# Fitting a minibinder to the strands and loops of YigI

On the bacterial medium/long-chain acyl-CoA thioesterase YigI, a patch of beta strands and their adjoining loops presents hydrophobic side chains interspersed with acidic and basic ones. That surface was the site for an 86-residue minibinder, which a script mutated round by round, always working from the best design so far. Every structure and binding effect described here came from a computer model's predictions, and none was measured.

The target sequence: MPKSYLKAVLKPGQCANLLLKTLGGRVEFARDGLAEIRIPASPDLCQGGGLIGGGVLATAADEAMAHAVLSCLEPDVYTVTLDMNIRYLRAVRSSSGGEILARASLVKKGRSVMVAGADVLDDGERLVAIASATFLVTPKTS

The starting binder: MRLNLSPEELREILEALRAAGGDPERARRLERALRGVERARNSGDYSAAARRFRAELFVLDRNIVRQGRRVRSARARALIRRVMAP

Here is the predicted structure of the unmutated complex.
Amino acid sequence: MPKSYLKAVLKPGQCANLLLKTLGGRVEFARDGLAEIRIPASPDLCQGGGLIGGGVLATAADEAMAHAVLSCLEPDVYTVTLDMNIRYLRAVRSSSGGEILARASLVKKGRSVMVAGADVLDDGERLVAIASATFLVTPKTS
Amino acid sequence: MRLNLSPEELREILEALRAAGGDPERARRLERALRGVERARNSGDYSAAARRFRAELFVLDRNIVRQGRRVRSARARALIRRVMAP
């Protein structure tokens, strides 16, 4: 259930979203079609060239958009990502104590399909990526 | 929902976003949403007004970030976070 999941994932030390836990990240909030995800700019998340991996940024964006969508779903509905696009605007270096922020909003709420967008920012609050995605929503009772 | 900010604190947010170079049309939308919250403070419409304010705040703050700018006031940034993630 989206509301039960959202309560669990917002708790410190959460185990409801193991992908975020593995990345050391957290859901800052998810409500009213808005969400923010924070992930540490850790050396452990760097790709072979020493920059935070593009896949990490994409994961942050996708999670933020998915949580924005989940914040608007009825208890008996679930969702999956259908497609996502991301444009990388700025390289991100690891930093001690620094964080990557993905913030997302619901753009369109359809009956079966939702559209969301996200911005990804580095610790200096500079825009490092922009993304959009579509999500399929499915009633469980059909 | 309640924003748990005074009218003065909400105005402080609006002015900080204007000072940071936020798009004037979006700033007007945020101001209209602010007046909506003020009008609804003693009515059943408060929660809807608060959600509209939060949505317009998010859009204007995003507009500033997309310009490569930021709200400079640490106090205003803290107030914005209280609206977004209470």
């Amino acid at each position: 259930m989206p509301k039960s999941y959202l309560k669990a994932v917002l708790k410190p030390g959460q185990c409801a979203n193991l992908l975020l836990k593995t990345l050391g990240g957290r859901v800052e909030f998810a409500r009213d079609g808005l969400a923010e995800i924070r992930i540490p700019a850790s050396p452990d998340l760097c790709q072979g060239g020493g920059l935070i991996g593009g896949g990490v940024l994409a994961t942050a964006a996708d999670e933020a958009m998915a949580h924005a969508v989940l914040s608007c779903l009825e208890p008996d509905v679930y969702t999956v990502t259908l497609d996502m696009n991301i444009r990388y605007l700025r390289a991100v270096r690891s930093s001690s104590g620094g964080e990557i922020l993905a913030r997302a909003s619901l753009v369109k709420k359809g009956r079966s399909v939702m559209v969301a967008g996200a911005d990804v920012l580095d610790d200096g609050e500079r825009l490092v990526a922009i993304a959009s995605a579509t999500f399929l929503v499915t009633p469980k009772t059909s | 929902m309640r924003l748990n900010l005074s009218p003065e604190e909400l105005r402080e947010i609006l002015e900080a976003l204007r000072a940071a170079g936020g798009d004037p049309e979006r700033a007007r939308r945020l101001e209209r949403a602010l007046r909506g919250v003020e009008r609804a403070r003693n009515s059943g419409d408060y929660s809807a007004a608060a959600r509209r304010f939060r949505a317009e705040l998010f859009v204007l703050d995003r507009n500033i970030v997309r310009q490569g700018r930021r709200v400079r006031s640490a106090r205003a940034r803290a107030l914005i976070r209280r609206v977004m993630a209470p």

The model could not place the starting binder on YigI with any confidence.

## Round 1: R54E and M84V

R54E reversed a charge in the binder's third helix, and M84V shortened a side chain in its fourth. Neither original residue had contacts that could be trusted. The variant's predicted affinity for the target decreased, and the starting design stayed. The variant also lacked a reliable placement, so no contacts could explain the drop.

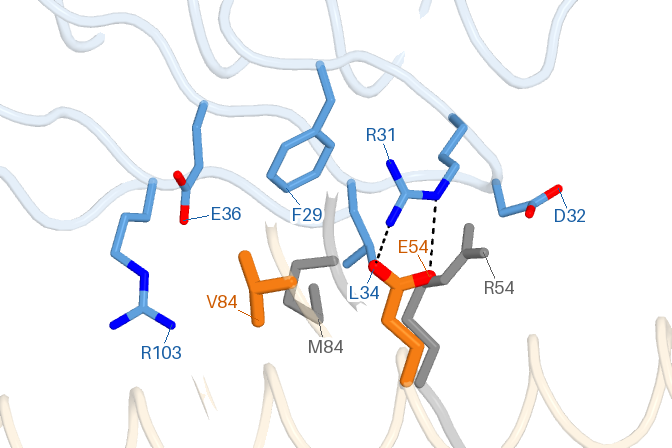
R54E and M84V near target Phe29, Arg31, Asp32 and Leu34, with old side chains in gray, new ones in orange and target residues in blue. Here and below, any dashes link polar atoms that lie close in one sampled model; the text counts only contacts that most of the models share.

## Round 2: A55M and L57A

In helix 3, A55M lengthened one side chain and L57A trimmed another, neither with an established partner. This variant probably bound more strongly, according to the model, and became the best design so far.

The binder now had a defined position, with Met55 resting against target Gly33 and Leu34, while Ala57 made no lasting contact. Methionine may have supplied a hydrophobic foothold beyond alanine's reach, though the two mutations were not tested separately.

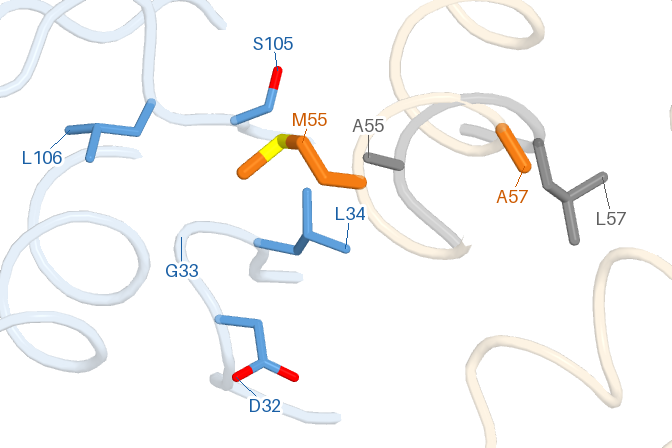
A55M and L57A, shown with target Asp32, Gly33 and Leu34.

## Round 3: V65Q, M84V, A85D and P86Y

V65Q replaced a helix 3 valine that grazed target Arg103, Leu121 and Leu127, while M84V, A85D and P86Y rewrote the binder's tail. Met84 had lain against target Phe29 and made a backbone hydrogen bond to Arg31, which the binder's Ala85 and Pro86 only brushed.

The model suggested that these mutations left affinity far lower than before, and they were dropped. The binder no longer settled anywhere convincingly. Losing methionine's reach toward Phe29 was one possible cause among several.

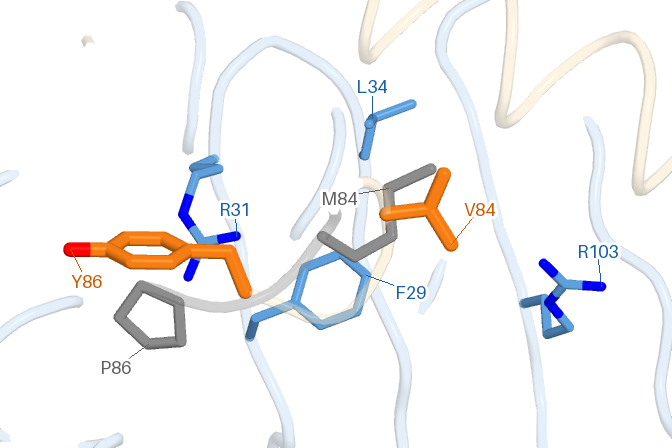
P86Y and M84V laid onto the earlier design's pose, near target Phe29 and Arg31.

## Round 4: M55L and R70L

M55L put a branched side chain where methionine met target Gly33 and Leu34. R70L removed a loop arginine that formed a salt bridge with target Glu125. The pair probably impaired binding severely, by the model's estimate, and was discarded.

No dependable complex emerged. Leucine cannot pair with a glutamate and is less flexible than methionine, so either change could have been responsible.

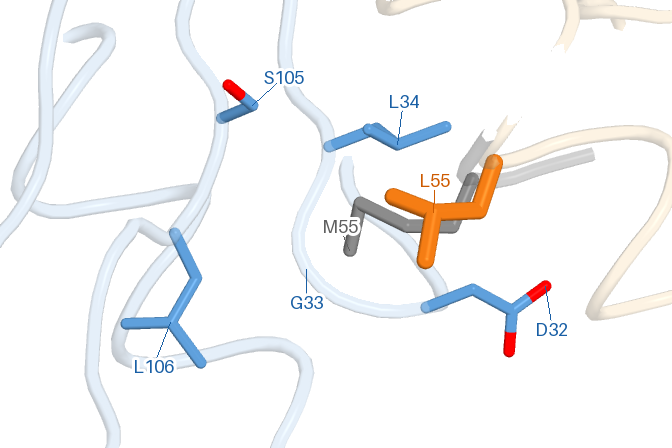
M55L beside target Gly33 and Leu34.

## Round 5: M1I and R66V

M1I changed the binder's first residue, which had no regular partner. R66V removed a helix 3 arginine that lay against target Asp119 and Ile130, formed a salt bridge with the aspartate and hydrogen-bonded to the backbone of target Ala118.

With these mutations, predicted binding suffered heavily, and neither was kept. The binder's placement became uncertain. R66V seemed the likelier cause, since valine has neither arginine's length nor its charge.

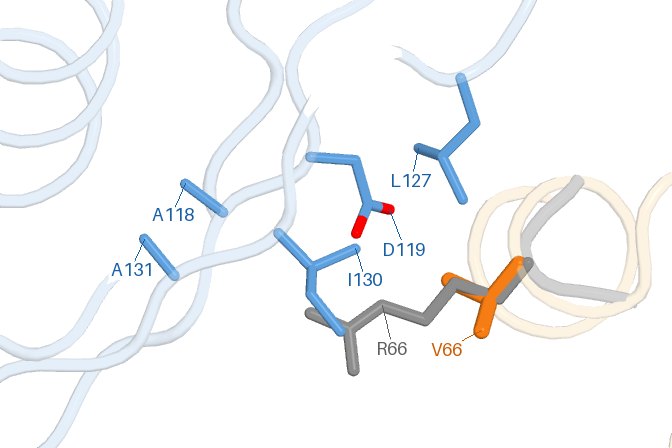
R66V laid onto the earlier design's pose, with target Ala118, Asp119 and Ile130.

## Round 6: R66V and M84Y

R66V again removed the partner of target Asp119, this time alongside M84Y, which put an aromatic ring where methionine met target Phe29. Computed binding worsened sharply, and the variant was set aside.

Once more the model found no convincing arrangement. The shared mutation strengthened the suspicion that Arg66 mattered, although neither round isolated it.

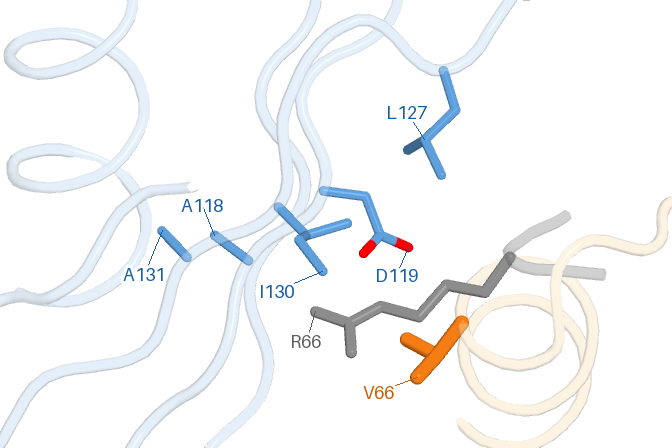
R66V near target Ala118, Asp119, Leu127 and Ile130.

## Round 7: F58A

F58A stripped the ring from a helix 3 phenylalanine nestled among target Phe29, Leu34, Glu36, Arg103, Ala104 and Ser105. The variant's predicted affinity decreased greatly, so Phe58 stayed.

This change alone was enough to cost the binder its defined position. The ring likely served as an anchor across neighboring strands, covering both hydrophobic residues and the carbon stems of charged ones. Alanine's methyl group could fill little of that space.

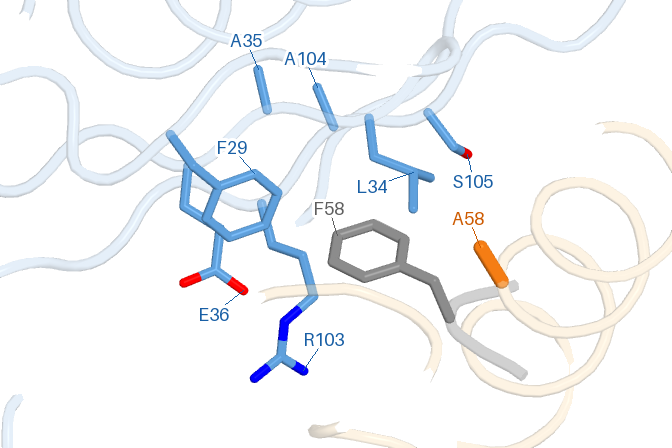
F58A among target Phe29, Leu34, Glu36, Arg103 and Ser105.

## Round 8: R54D and R62N

R54D and R62N replaced two helix 3 arginines. Arg54 had touched target Leu34 and the similarly charged Arg31, and formed a salt bridge with Asp32. Arg62 had hydrogen-bonded to target Ser105, leaned on Ala118 and paired with Asp119.

In the model, the variant probably bound far less strongly, and it was not retained. It had no trustworthy placement. Both salt bridges had lost their positive partner, and the new aspartate may also have repelled target Asp32.

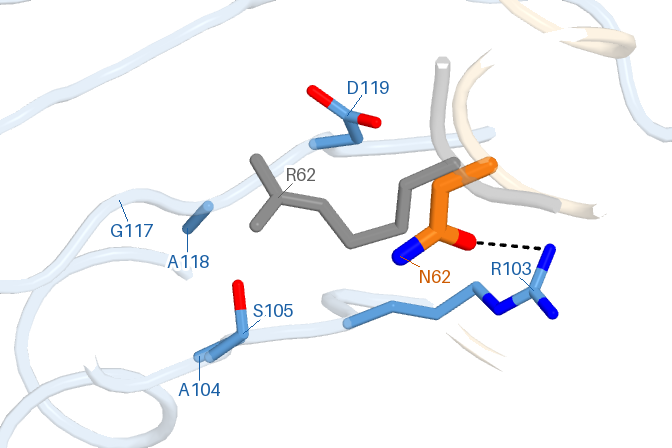
R62N near target Ser105, Ala118 and Asp119.

## Round 9: D61W

D61W exchanged a small acidic residue in helix 3 for tryptophan, giving up a salt bridge with target Arg103. The model suggested that this left affinity far higher than before, and the variant became the best design so far.

Trp61 lay against target Arg103 and Leu121. A broad indole ring suits both the flat face of an arginine and a hydrophobic leucine, and covering them was plausibly worth more than a charge pair competing with water.

The binder also shifted. Its Met1 reached target Asp32, and its Arg62 settled against target Asp119. Binder Arg54 lost its salt bridge with Asp32, but traded its close approach to the positive charge of target Arg31 for a hydrogen bond to that residue's backbone. Some of the gain may have come from this rearrangement.

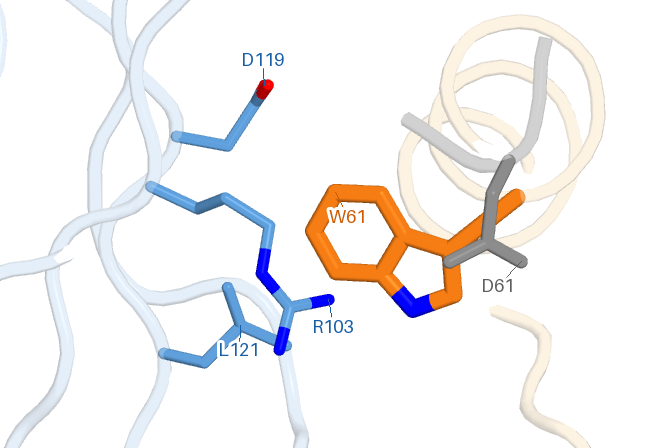
D61W with target Arg103, Asp119 and Leu121.

## Round 10: R51I, R54E, M55A and R66K

R51I, R54E, M55A and R66K all fell in helix 3. Arg51 had skimmed target Asp32, Arg54 had bonded to the backbone of target Arg31 and shared Leu34 with Met55, and Arg66 had paired with target Asp119.

The combination was predicted to impair binding greatly and was rejected. The complex became ill-defined. Reversed charge at position 54 and lost bulk at 55 were both plausible causes, and whether lysine could substitute at 66 remained open.

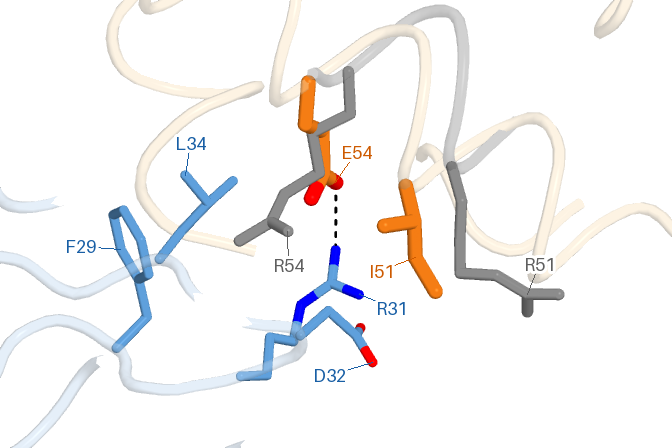
R54E and R51I near target Arg31, Asp32 and Leu34.

## Round 11: Y46E

Y46E placed an acid in helix 3, replacing a tyrosine that had no persistent contact with YigI. Modelled binding suffered badly, and Tyr46 was retained.

Glu46 did not engage the target either, but contacts changed elsewhere. The binder's Phe58 lost target Arg103, and its Met1 lost Asp32. Its Arg54 gave up the backbone hydrogen bond, returning to a salt bridge with Asp32 near Arg31's charge. Tyrosine may have supported the binder's own fold, though the contacts did not establish this.

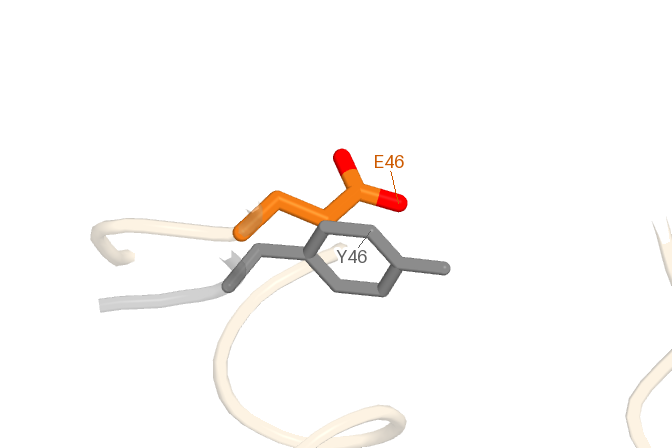
Y46E, with no target residue close enough to be drawn.

## Round 12: N42P, V65I, V83L and P86F

N42P in helix 2 and V83L in helix 4 changed residues outside the interface. V65I enlarged the valine resting on target Leu121, and P86F replaced the terminal proline that grazed target Arg31. Predicted binding worsened, and the set was dropped.

Ile65 met target Leu127 in place of Leu121, Phe86 made a backbone hydrogen bond to Arg31, and Pro42 and Leu83 remained unengaged. Binder Met1 lost target Asp32, while Arg54 again exchanged its bond to Arg31 for a salt bridge with Asp32. That rearrangement, or proline's tendency to disrupt helices, could have contributed.

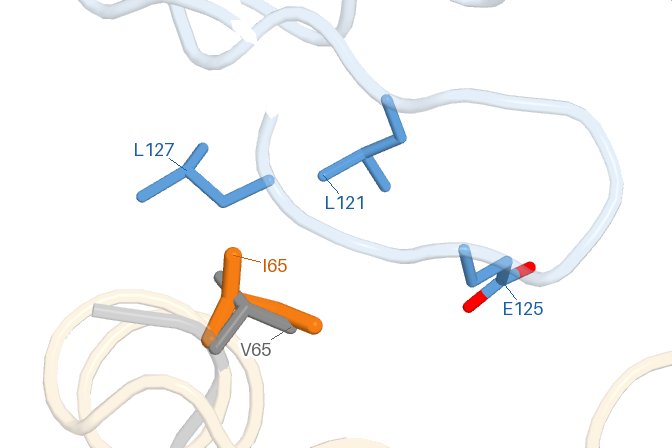
V65I beside target Leu121, Glu125 and Leu127.

## Round 13: I13V, N42R, Q67S and V83A

I13V, N42R, Q67S and V83A altered one residue in each helix, none in sustained contact with YigI. The variant's predicted affinity increased, making it the best design so far.

The new side chains also stayed off the target. Elsewhere, however, binder Trp61 gained a hydrogen bond to target Glu125, binder Arg70 came to rest on that glutamate, and binder Arg77 reached target Gly124. Small adjustments within the binder may have improved its fit against this loop, but no single mutation could be credited.

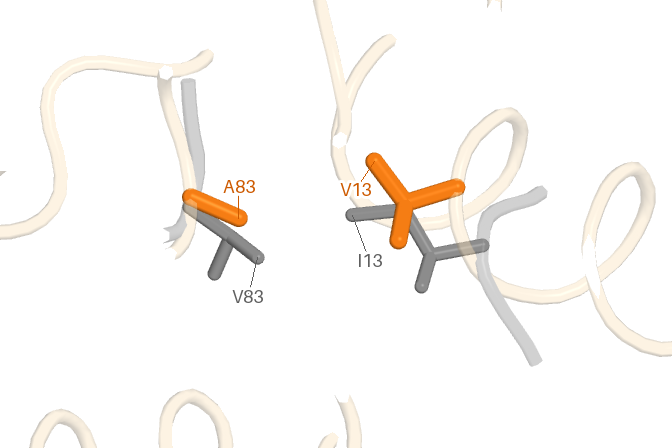
I13V and V83A, with no target residue near enough to appear.

## Round 14: F58Q and R70D

F58Q put a polar amide in place of the ring covering target Leu34, Arg103 and Ser105. R70D reversed the charge of a loop residue that hydrogen-bonded to the backbone of target Gly124 and lay along Glu125 and the similarly charged Arg126.

The variant probably bound much less strongly, the model indicated, and was discarded. It could not be positioned reliably. The result echoed F58A, although placing an aspartate near Glu125 may have added to the cost.

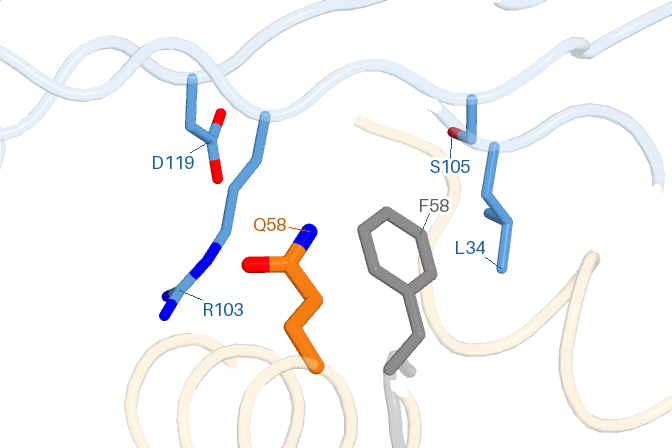
F58Q among target Leu34, Arg103 and Ser105.

## Round 15: W61Q

W61Q replaced the tryptophan that covered target Arg103 and Leu121 and hydrogen-bonded to Glu125. The model suggested that this left affinity lower than before, so Trp61 stayed.

Gln61 only brushed Arg103 and Glu125. Binder Phe58 picked up target Ala104, but Met1 lost its contacts with target Arg31 and Asp32, and Arg54 slipped from Arg31's backbone toward its positive charge. With aspartate and glutamine both predicted to trail tryptophan, this position appeared to favor a broad ring over a smaller polar group.

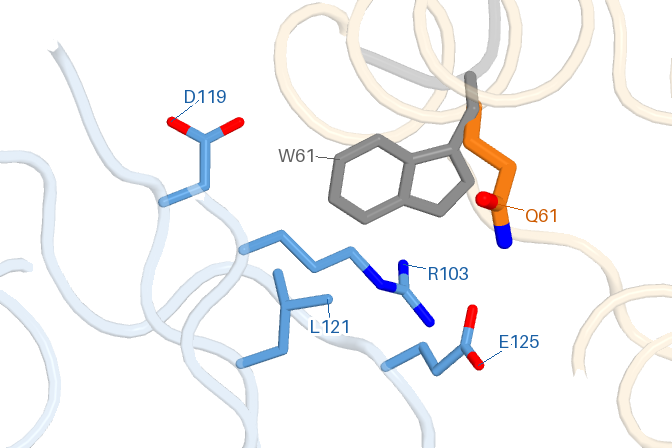
W61Q with target Arg103, Leu121 and Glu125.

## Round 16: R51N, V65Y, R70Y and P86Y

R51N and P86Y changed residues that lightly touched target Asp32 and Arg31, respectively. V65Y replaced the valine on target Leu121, and R70Y the arginine lying along target Gly124, Glu125 and Arg126.

Together they were predicted to impair binding severely, and none was kept. The model gave no clear placement. Tyrosine may have crowded position 65 or failed to reproduce Arg70's hold on the loop, but the effects could not be separated.

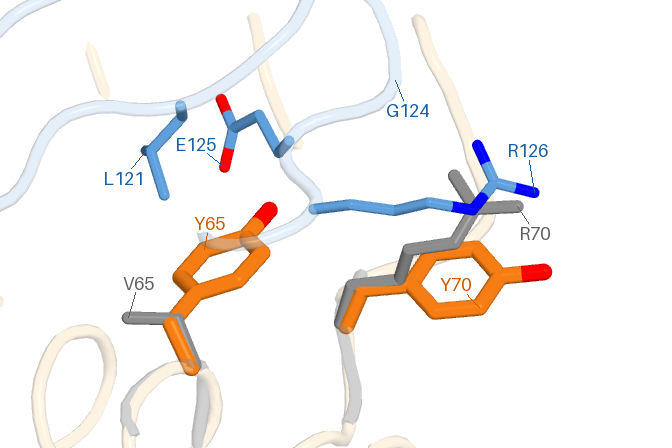
V65Y and R70Y laid onto the earlier design's pose, near target Leu121, Gly124, Glu125 and Arg126.

## What YigI wanted from a binder

The best design overall came from round 13 and carried I13V, N42R, A55M, L57A, D61W, Q67S and V83A. It was predicted to bind far better than the start, with a confidently modelled interface.

The final binder: MRLNLSPEELREVLEALRAAGGDPERARRLERALRGVERARRSGDYSAAARRFRMEAFVLWRNIVRSGRRVRSARARALIRRAMAP

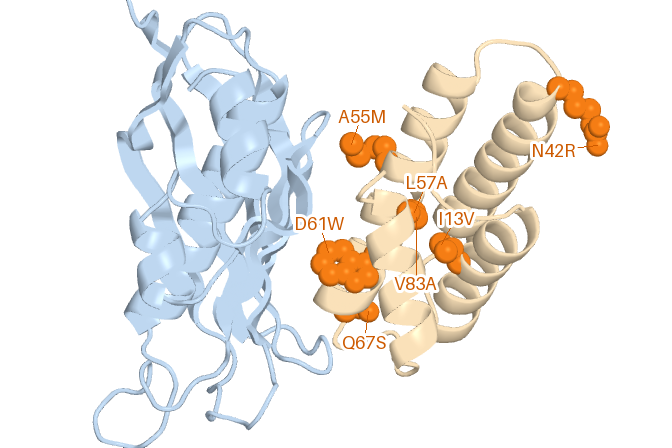
The whole final complex, with the target in pale blue, the binder in pale orange and side chains that differ from the start as orange spheres.

The predictions favored a helix presenting large aromatic side chains to the target's strands. The clearest evidence, from single mutations, supported Phe58 over target Leu34, Arg103 and Ser105, and Trp61 over target Arg103 and Leu121. Flanking them were a flexible Met55 on target Leu34 and a compact Val65 on target Leu121, while Met84 from helix 4 covered target Phe29 and Arg103.

Around this center, the predictions favored arginines with the reach to find acids and hydrogen-bond partners. Binder Arg54 met the backbone of target Arg31, Arg62 met target Ser105 and Asp119, Arg66 paired with that same aspartate, and Arg70 held the backbone of target Gly124. Support for these and the flanking residues came only from combined mutations. Binder Arg77 on the Gly124 loop and Arg81, paired with target Glu28, went untested.

The predictions argued against small or polar replacements at 58 and 61 and, less directly, against acids at 54 or 70 and valine at 66. They also favored keeping Tyr46, whose replacement by glutamate was costly even though it had no steady hold on the target.